User: The target is a Mur ligase C-terminal domain-containing protein from a Flavobacteriales bacterium.

Target sequence: MDNETLHRLTAARNAADLVRARSRALGELVSAPHRLEFTGTLRGVEYINDSKATYLDASLAAIAAIEKPVVWITGALPEDARHEGVRSFLHEHLSALVLFGAEGAERVEELRPWMEQVYHATELRTAVFLAHELARSGDVVLFSPACPSGEGFANYEERGHAFKRMVRDL

Starting nanobody, numbered sequentially along the chain: QVQLVQSGGGLVQAGGSLRLSCAASVRVSSLYFIGWYRQAPGKQRELVADINRDGIENYADSGKGRFTISRDNAKNTVYLQMNRLKPEDTAVYYCHALLISGEATEAWGQGTQVTVSS

In silico complex, binder last:
């Protein structure tokens, strides 16, 4: 296992623990817009907007902070996902992975031998609807794109607002 | 696995109308949703309208009140009626659908040009 990968996973868990401790200390969940922002619950599935996650470590921290099975919507598959440490982490925490964007169909097929529930959609809206169909009661649908906002959105705030609108349309 | 074949489109004067068609290789009533996106030169691709399995229609603000989506289950075809066209509606229109049947299948049509002259 790559030492850099281990450091990323350790940092993600530490950050998640601090976020949870602060939330409990306040007595109510207090979140910044677009950072682990609760969006709603539909048929026992929670929807969380983490559009502020513009790189992998931010998304790993978000996944680590969620103590429920995660359906992860991501805009990029990190190259580190080929490392055993990252694979093991994702396998333990994810019930499904949905990659969105113009490219990625071939990338998700490379993951299928070790992760059965891997999907691709070209549009974020399609990815959100697909995640909704995949999720079971008790799951969390996490929008944590692990990439900068692309040509589809001027910034991560517009991307996060778009996600919230798409959830309302479910 | 899902094939979408588009027809319609073309050149029209501002204020005119066009109807776009999209024929599916599977029953359109089985699609989770089907509809249109459009992309103008230099612009981001955007949703225009779609209709879901339950027959619920969704419209983007840009065409609301002027565009109507409809589904003909007997012909396996979805139509986009576009009225009172404006030069700003000039774009390539893409039929788009999602089928979920054990596996998820996203499909795109080949695109059709709509040009609205002033």
């Amino acid at each position: 296992m790559d030492n850099e990968t281990l450091h990323r996973l350790t940092a993600a868990r530490n950050a998640a623990d601090l976020v949870r401790a602060r939330s409990r200390a306040l007595g109510e969940l207090v979140s910044a817009p677009h950072r682990l922002e609760f969006t709603g619950t539909l048929r026992g599935v929670e929807y969380i907007n983490d559009s502020k996650a513009t790189y992998l470590d931010a998304s790993l921290a978000a996944i680590a902070a969620i103590e429920k099975p995660v359906v992860w919507i991501t805009g990029a598959l990190p190259e580190d996902a080929r490392h055993e440490g990252v694979r093991s982490f994702l396998h333990e925490h994810l019930s499904a992975l949905v990659l969105f964007g113009a490219e990625g169909a071939e990338r998700v097929e490379e993951l299928r031998p070790w992760m059965e529930q891997v999907y691709h959609a070209t549009e974020l809206r399609t990815a959100v609807f697909l995640a909704h169909e995949l999720a079971r009661s008790g799951d969390v649908v996490l929008f944590s794109p692990a990439c900068p906002s692309g040509e589809g959105f001027a910034n991560y705030e517009e991307r996060g607002h778009a996600f919230k609108r798409m959830v309302r349309d479910l | 696995q899902v094939q979408l074949v588009q027809s319609g489109g073309g050149l029209v004067q501002a204020g005119g109308s066009l109807r776009l068609s999209c024929a599916a290789s599977v029953r359109v009533s089985s699609l989770y949703f089907i509809g249109w996106y459009r992309q103008a030169p230099g612009k981001q691709r955007e949703l225009v309208a779609d209709i879901n399995r339950d027959g619920i229609e969704n419209y983007a603000d840009s065409g609301k009140g002027r565009f109507t989506i409809s589904r003909d289950n007997a012909k396996n075809t979805v139509y986009l009626q576009m009225n009172r066209l404006k030069p700003e509606d000039t774009a390539v229109y893409y039929c788009h659908a999602l089928l979920i049947s054990g596996e998820a299948t996203e499909a795109w049509g080949q695109g059709t040009q709509v040009t609205v002259s002033s």

Reply: All structures and binding outcomes here are computer predictions, not measurements.

User: Which better describes the nanobody's Ile56→Arg mutant: a stronger binder than the starting sequence, or a weaker one?

Reply: A much stronger one, by prediction. Ile56, in CDR2, has no steady contact with the target. Arginine hydrogen-bonds to the backbone of target Arg168 and Leu170 and rests against Asp169, which binder Asn58 now also touches. Its long, positive side chain probably suits the exposed carbonyls and nearby negative charge at the target's C-terminus. This mutant becomes the parent sequence.

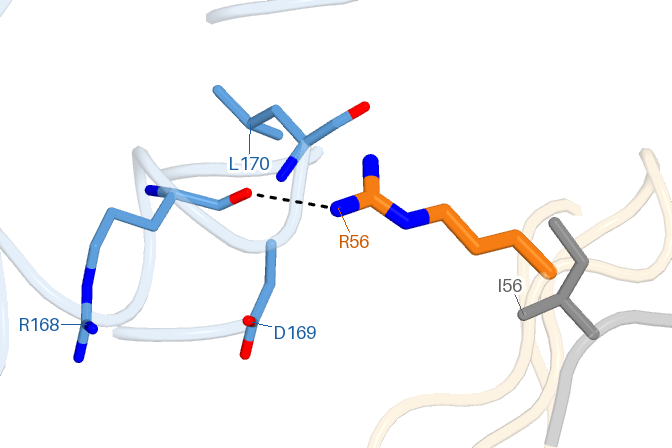
Ile56→Arg, with the old side chain in gray, the new one in orange, and target Arg168, Asp169 and Leu170 in blue. Dashes in these pictures mark polar contacts in a single prediction; the description keeps to bonds found in a majority of the models.

User: Tighter or looser binding after Ile100→Glu?

Reply: Far looser, the prediction says. Ile100, in CDR3, lies against target Leu130 and Glu133, and with glutamate the nanobody has no reliably modelled placement. The likely trouble is that a negative charge replaces a hydrophobic contact right beside another carboxylate. Ile100 stays.

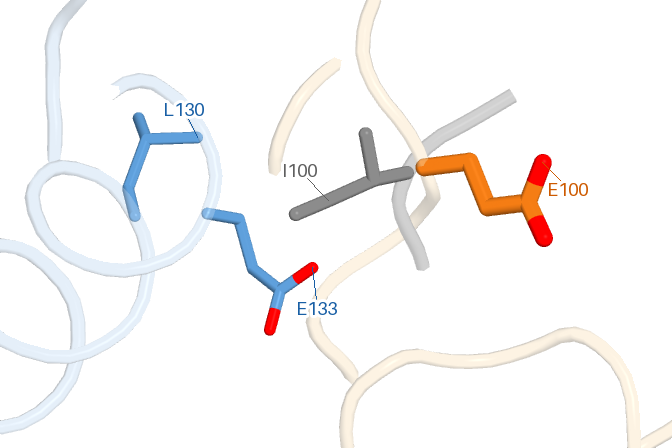
Ile100→Glu, with target Leu130 and Glu133.

User: Would Asn58→Tyr be considered an affinity-maturing swap?

Reply: No, it erodes predicted affinity. Asn58, in CDR2, sits against target Asp169, whereas tyrosine only grazes that residue and Arg125. Binder Arg56 also loses its hydrogen bond to the target's Arg168 backbone and its packing against Asp169, so part of the cost may come from unsettling a neighbor. The swap is dropped.

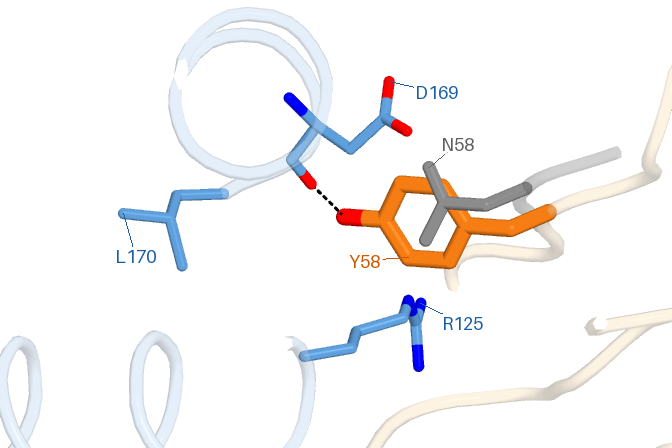
Asn58→Tyr, with target Arg125, Asp169 and Leu170.

User: What's Arg56→Glu likely to do to binding?

Reply: It is expected to diminish it sharply. No convincing complex emerges. Glutamate cannot donate the hydrogen bonds that arginine makes to the backbone of target Arg168 and Leu170, and it would plausibly repel Asp169. The parent sequence keeps Arg56.

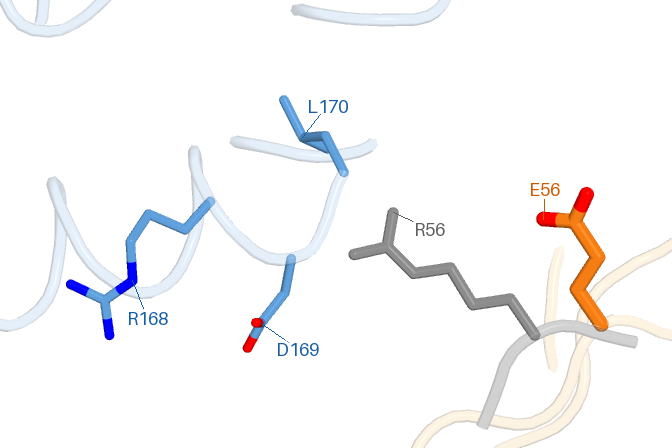
Arg56→Glu, with target Arg168, Asp169 and Leu170.

User: Would ordering Asn58→Ser/Glu106→Asp give me a better binder than I have now?

Reply: No, a worse one is predicted. Serine gives up the contact with target Asp169 and merely brushes Arg125, while binder Arg56 again loses its contacts with target Arg168 and Asp169. In CDR3, Glu106 hydrogen-bonds to and packs against target Thr122 and Thr126. Aspartate, one carbon shorter, keeps only the hydrogen bonds to Thr122. Both side chains may lack reach, but their effects cannot be separated, and neither is kept.

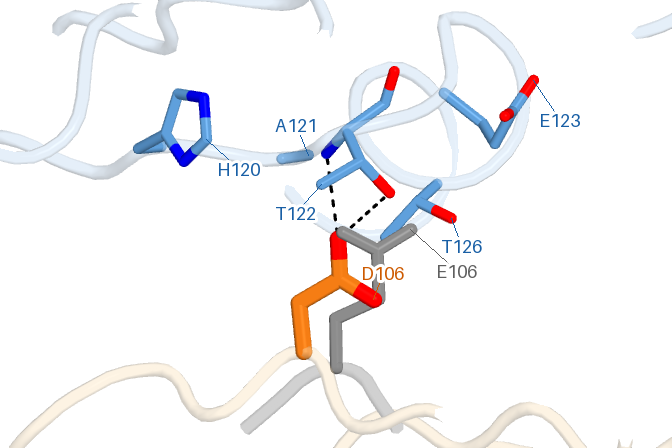
Glu106→Asp, with the target's Ala121, Thr122 and Thr126.

User: Is Phe33→Leu harmful or helpful?

Reply: Helpful, going by the prediction. Phe33, in CDR1, touches target Thr126 and Phe129. Leucine keeps only Phe129, but CDR3 gains contacts: binder His96 meets target Thr126, and binder Leu98 meets target Phe129 and Leu130. The smaller hydrophobic side chain seems to let its neighbors settle onto this helix. Leu33 joins the parent sequence.

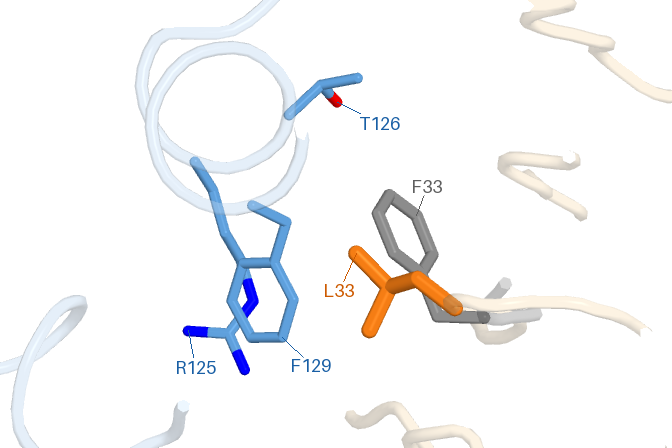
Phe33→Leu, with target Arg125, Thr126 and Phe129.

User: Is Leu33→Tyr/Asn58→Thr a stronger binder than the parent sequence, or a weaker one?

Reply: A far weaker one, as modelled. Tyrosine keeps target Phe129 and adds packing and a hydrogen bond at Thr126. However, binder His96 loses its own hydrogen bond to that threonine, and binder Leu98 comes off target Phe129 and Leu130. Thr58 in the binder only skims target Arg125 and Asp169. A ring at position 33 may crowd CDR3, though either swap could carry the cost. Both are discarded.

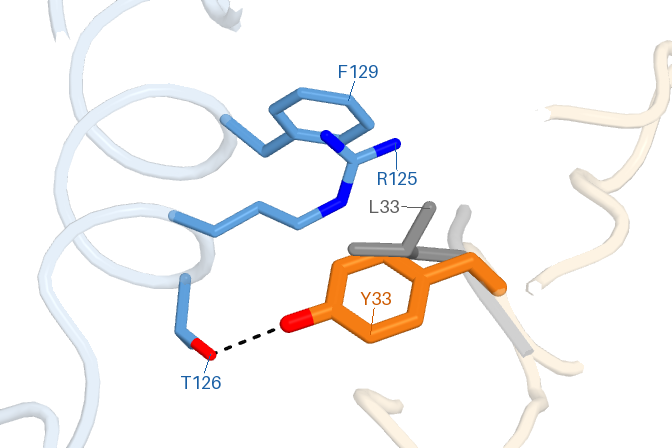
Leu33→Tyr, with target Arg125, Thr126 and Phe129.

User: Tighter or looser after Leu33→Val/Asp50→Ser?

Reply: Much looser, by computation. The nanobody docks differently, with valine against target Phe129 and Glu133. Asp50, in CDR2, forms a salt bridge with target Arg125, while serine finds no lasting partner. Losing that bridge may remove an anchor, but this mutant does not isolate it. The parent sequence stands.

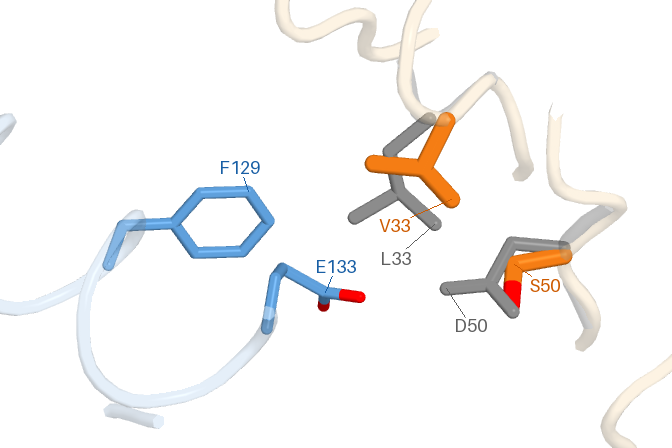
Leu33→Val/Asp50→Ser, with the old binder laid onto the new pose beside target Phe129 and Glu133.

User: Would Leu98→Ile count as affinity maturation?

Reply: No, predicted affinity falls steeply. Leu98, in CDR3, nestles against target Thr126, Phe129 and Leu130, and the mutant cannot be placed with confidence. Isoleucine is just as large and also hydrophobic, but it branches closer to the backbone, which suggests that shape matters here. Leu98 stays.

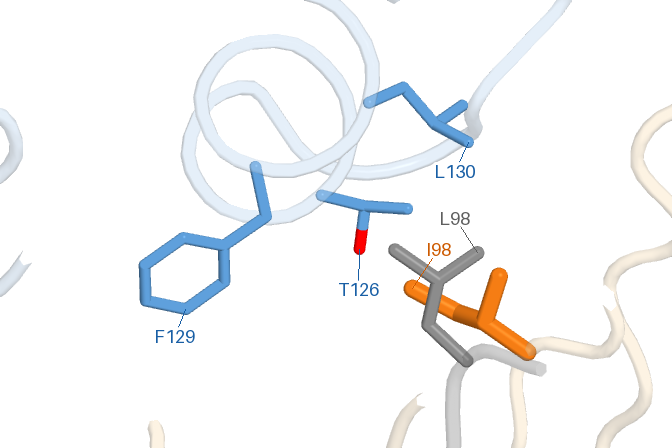
Leu98→Ile, with target Thr126, Phe129 and Leu130.

User: What's Asp50→Trp likely to do to binding?

Reply: Greatly diminish it, according to the prediction. No dependable binding mode appears. Tryptophan removes the charge that pairs with target Arg125 and adds a bulky ring, and either could be responsible. Asp50 is retained.

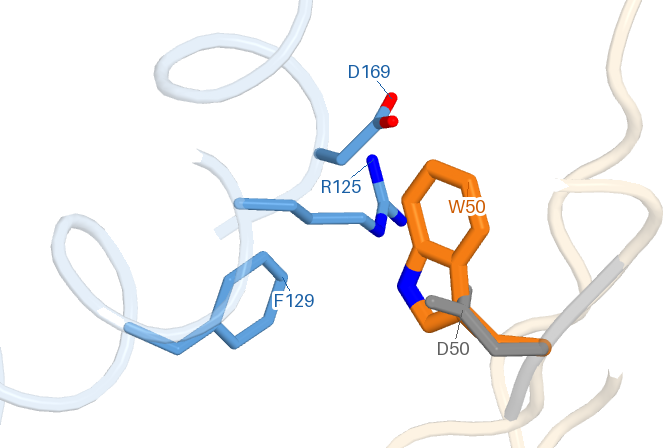
Asp50→Trp laid onto the earlier design's pose, with target Arg125, Phe129 and Asp169.

User: Would ordering Asn52→Tyr give me a better binder?

Reply: No, it is expected to be much worse. Asn52, in CDR2, hydrogen-bonds to the backbone of target Asp169. Tyrosine instead bonds to target Arg125 and leans on Phe129. Meanwhile binder Asn58 loses target Asp169, and binder Leu98 loses target Phe129 and Leu130. The ring apparently makes its contacts at the expense of more useful ones, so Asn52 stays.

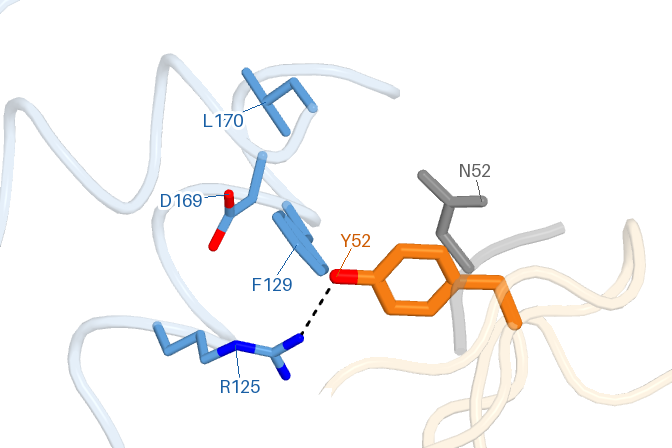
Asn52→Tyr, with target Arg125, Phe129 and Asp169.

User: Is Arg53→Lys/Gly102→Pro harmful or helpful?

Reply: Helpful, as modelled. Lysine, in CDR2, preserves arginine's salt bridge to target Glu133, and neither glycine nor proline at CDR3 position 102 steadily touches the target. Some packing even disappears, between binder Gln44, Ala104 and Glu106 and target Glu151, Leu130 and Thr126, respectively. The contacts do not explain the gain. Proline might stiffen the loop, but neither swap can be credited alone. Both enter the parent sequence.

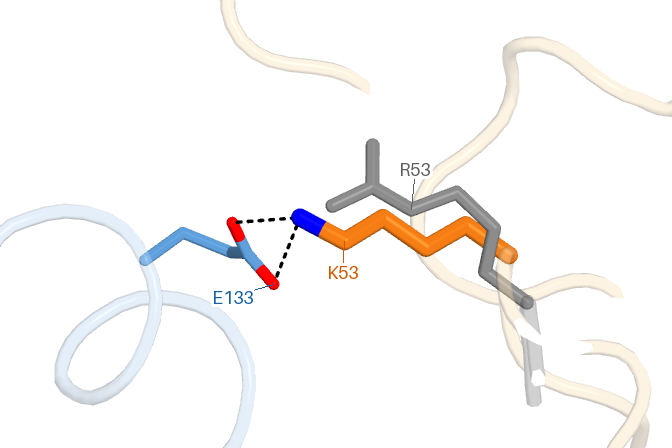
Arg53→Lys, with target Glu133.

User: Which describes Tyr32→Arg/Leu98→Phe: stronger than the parent sequence, or weaker?

Reply: Weaker, in the prediction. Tyr32, in CDR1, rests on target Glu133; arginine makes a salt bridge there and also touches Phe129. Phenylalanine keeps the partners of binder Leu98, and binder Glu106 regains its hold on target Thr126. Yet binder Asn58, His96 and Ile100 lose their packing against target Asp169, Thr126 and Leu130, respectively. Those losses may outweigh the additions, though the responsible swap is unclear. Neither is carried forward.

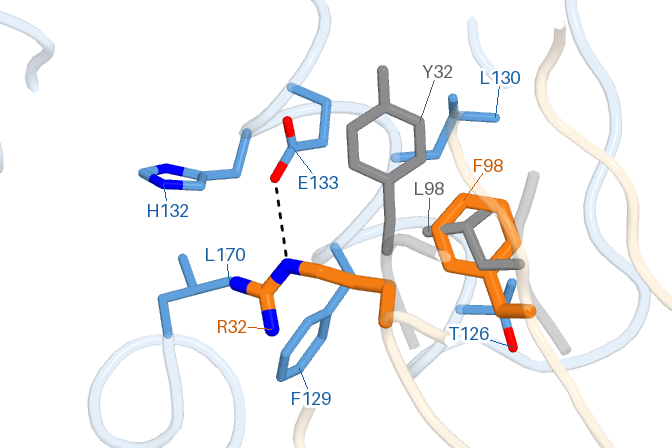
Tyr32→Arg/Leu98→Phe, with target Thr126, Phe129, Leu130 and Glu133.

User: Tighter or looser binding after Asn58→Phe?

Reply: Neither, really: predicted binding is about the same. Phenylalanine lies against target Asp169 as asparagine does, and binder Arg56 trades a backbone hydrogen bond from target Arg168 to Asp169. A ring can therefore fit here. Keeping that Asp169 contact may matter more than size, although the tyrosine mutant comes from an earlier parent sequence. Asn58 stays.

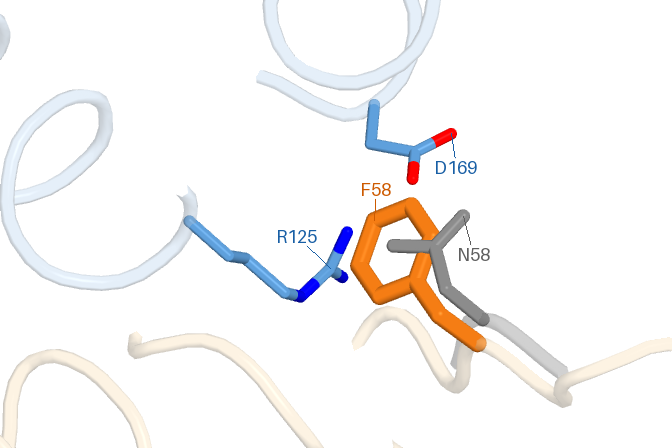
Asn58→Phe, with target Arg125 and Asp169.

User: Would Leu33→Asp be an affinity-maturing swap?

Reply: No, it severely erodes computed affinity. Leucine covers target Phe129, and with aspartate no trustworthy complex is found. A carboxylate against that aromatic ring would probably have to shed water for little in return. Leu33 is kept.

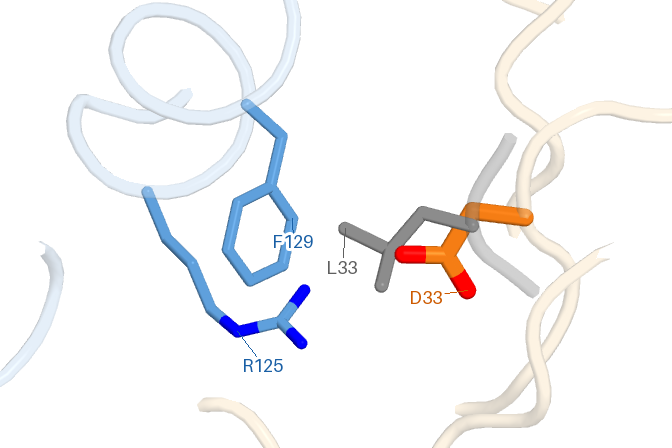
Leu33→Asp, with target Arg125 and Phe129.

User: Which design comes out best, and what does this target want from a binder?

Reply: The best is Phe33→Leu/Arg53→Lys/Ile56→Arg/Gly102→Pro, predicted to bind far better than the start, with a confidently modelled interface.

Final sequence: QVQLVQSGGGLVQAGGSLRLSCAASVRVSSLYLIGWYRQAPGKQRELVADINKDGRENYADSGKGRFTISRDNAKNTVYLQMNRLKPEDTAVYYCHALLISPEATEAWGQGTQVTVSS

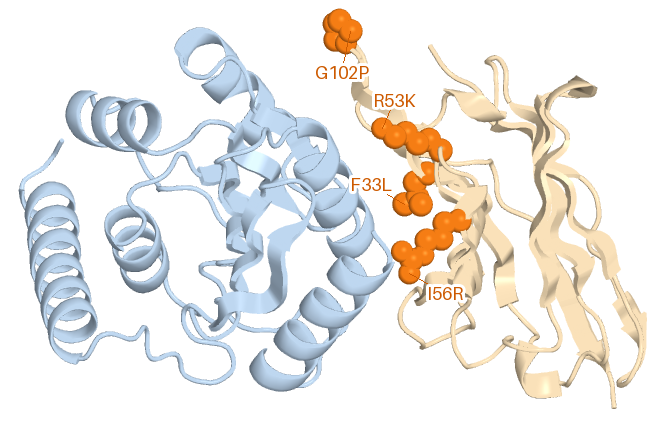
The final complex, with the target in pale blue, the binder in pale orange and the side chains that differ from the start as orange spheres.

The predictions favor aliphatic side chains on the target helix bearing Thr126, Phe129 and Leu130, supplied by binder Leu33, Leu98 and Ile100. Around that patch they favor complementary charges: binder Asp50 for target Arg125, binder Lys53 for target Glu133, and framework Arg45 for target Glu123. Binder Glu106 and His96 add hydrogen bonds to target Thr122 and Thr126, respectively. The clearest single gain comes from a long, positive hydrogen-bond donor at binder position 56, reaching the target's C-terminal backbone, with asparagine or phenylalanine at 58 alongside it.

In the binder, the predictions argue against acidic residues at 33, 56 or 100, isoleucine at 98, and giving up Asp50. They also disfavor aromatic rings at 33 or 52, whose extra contacts come with poorer packing of Leu98 against the target helix.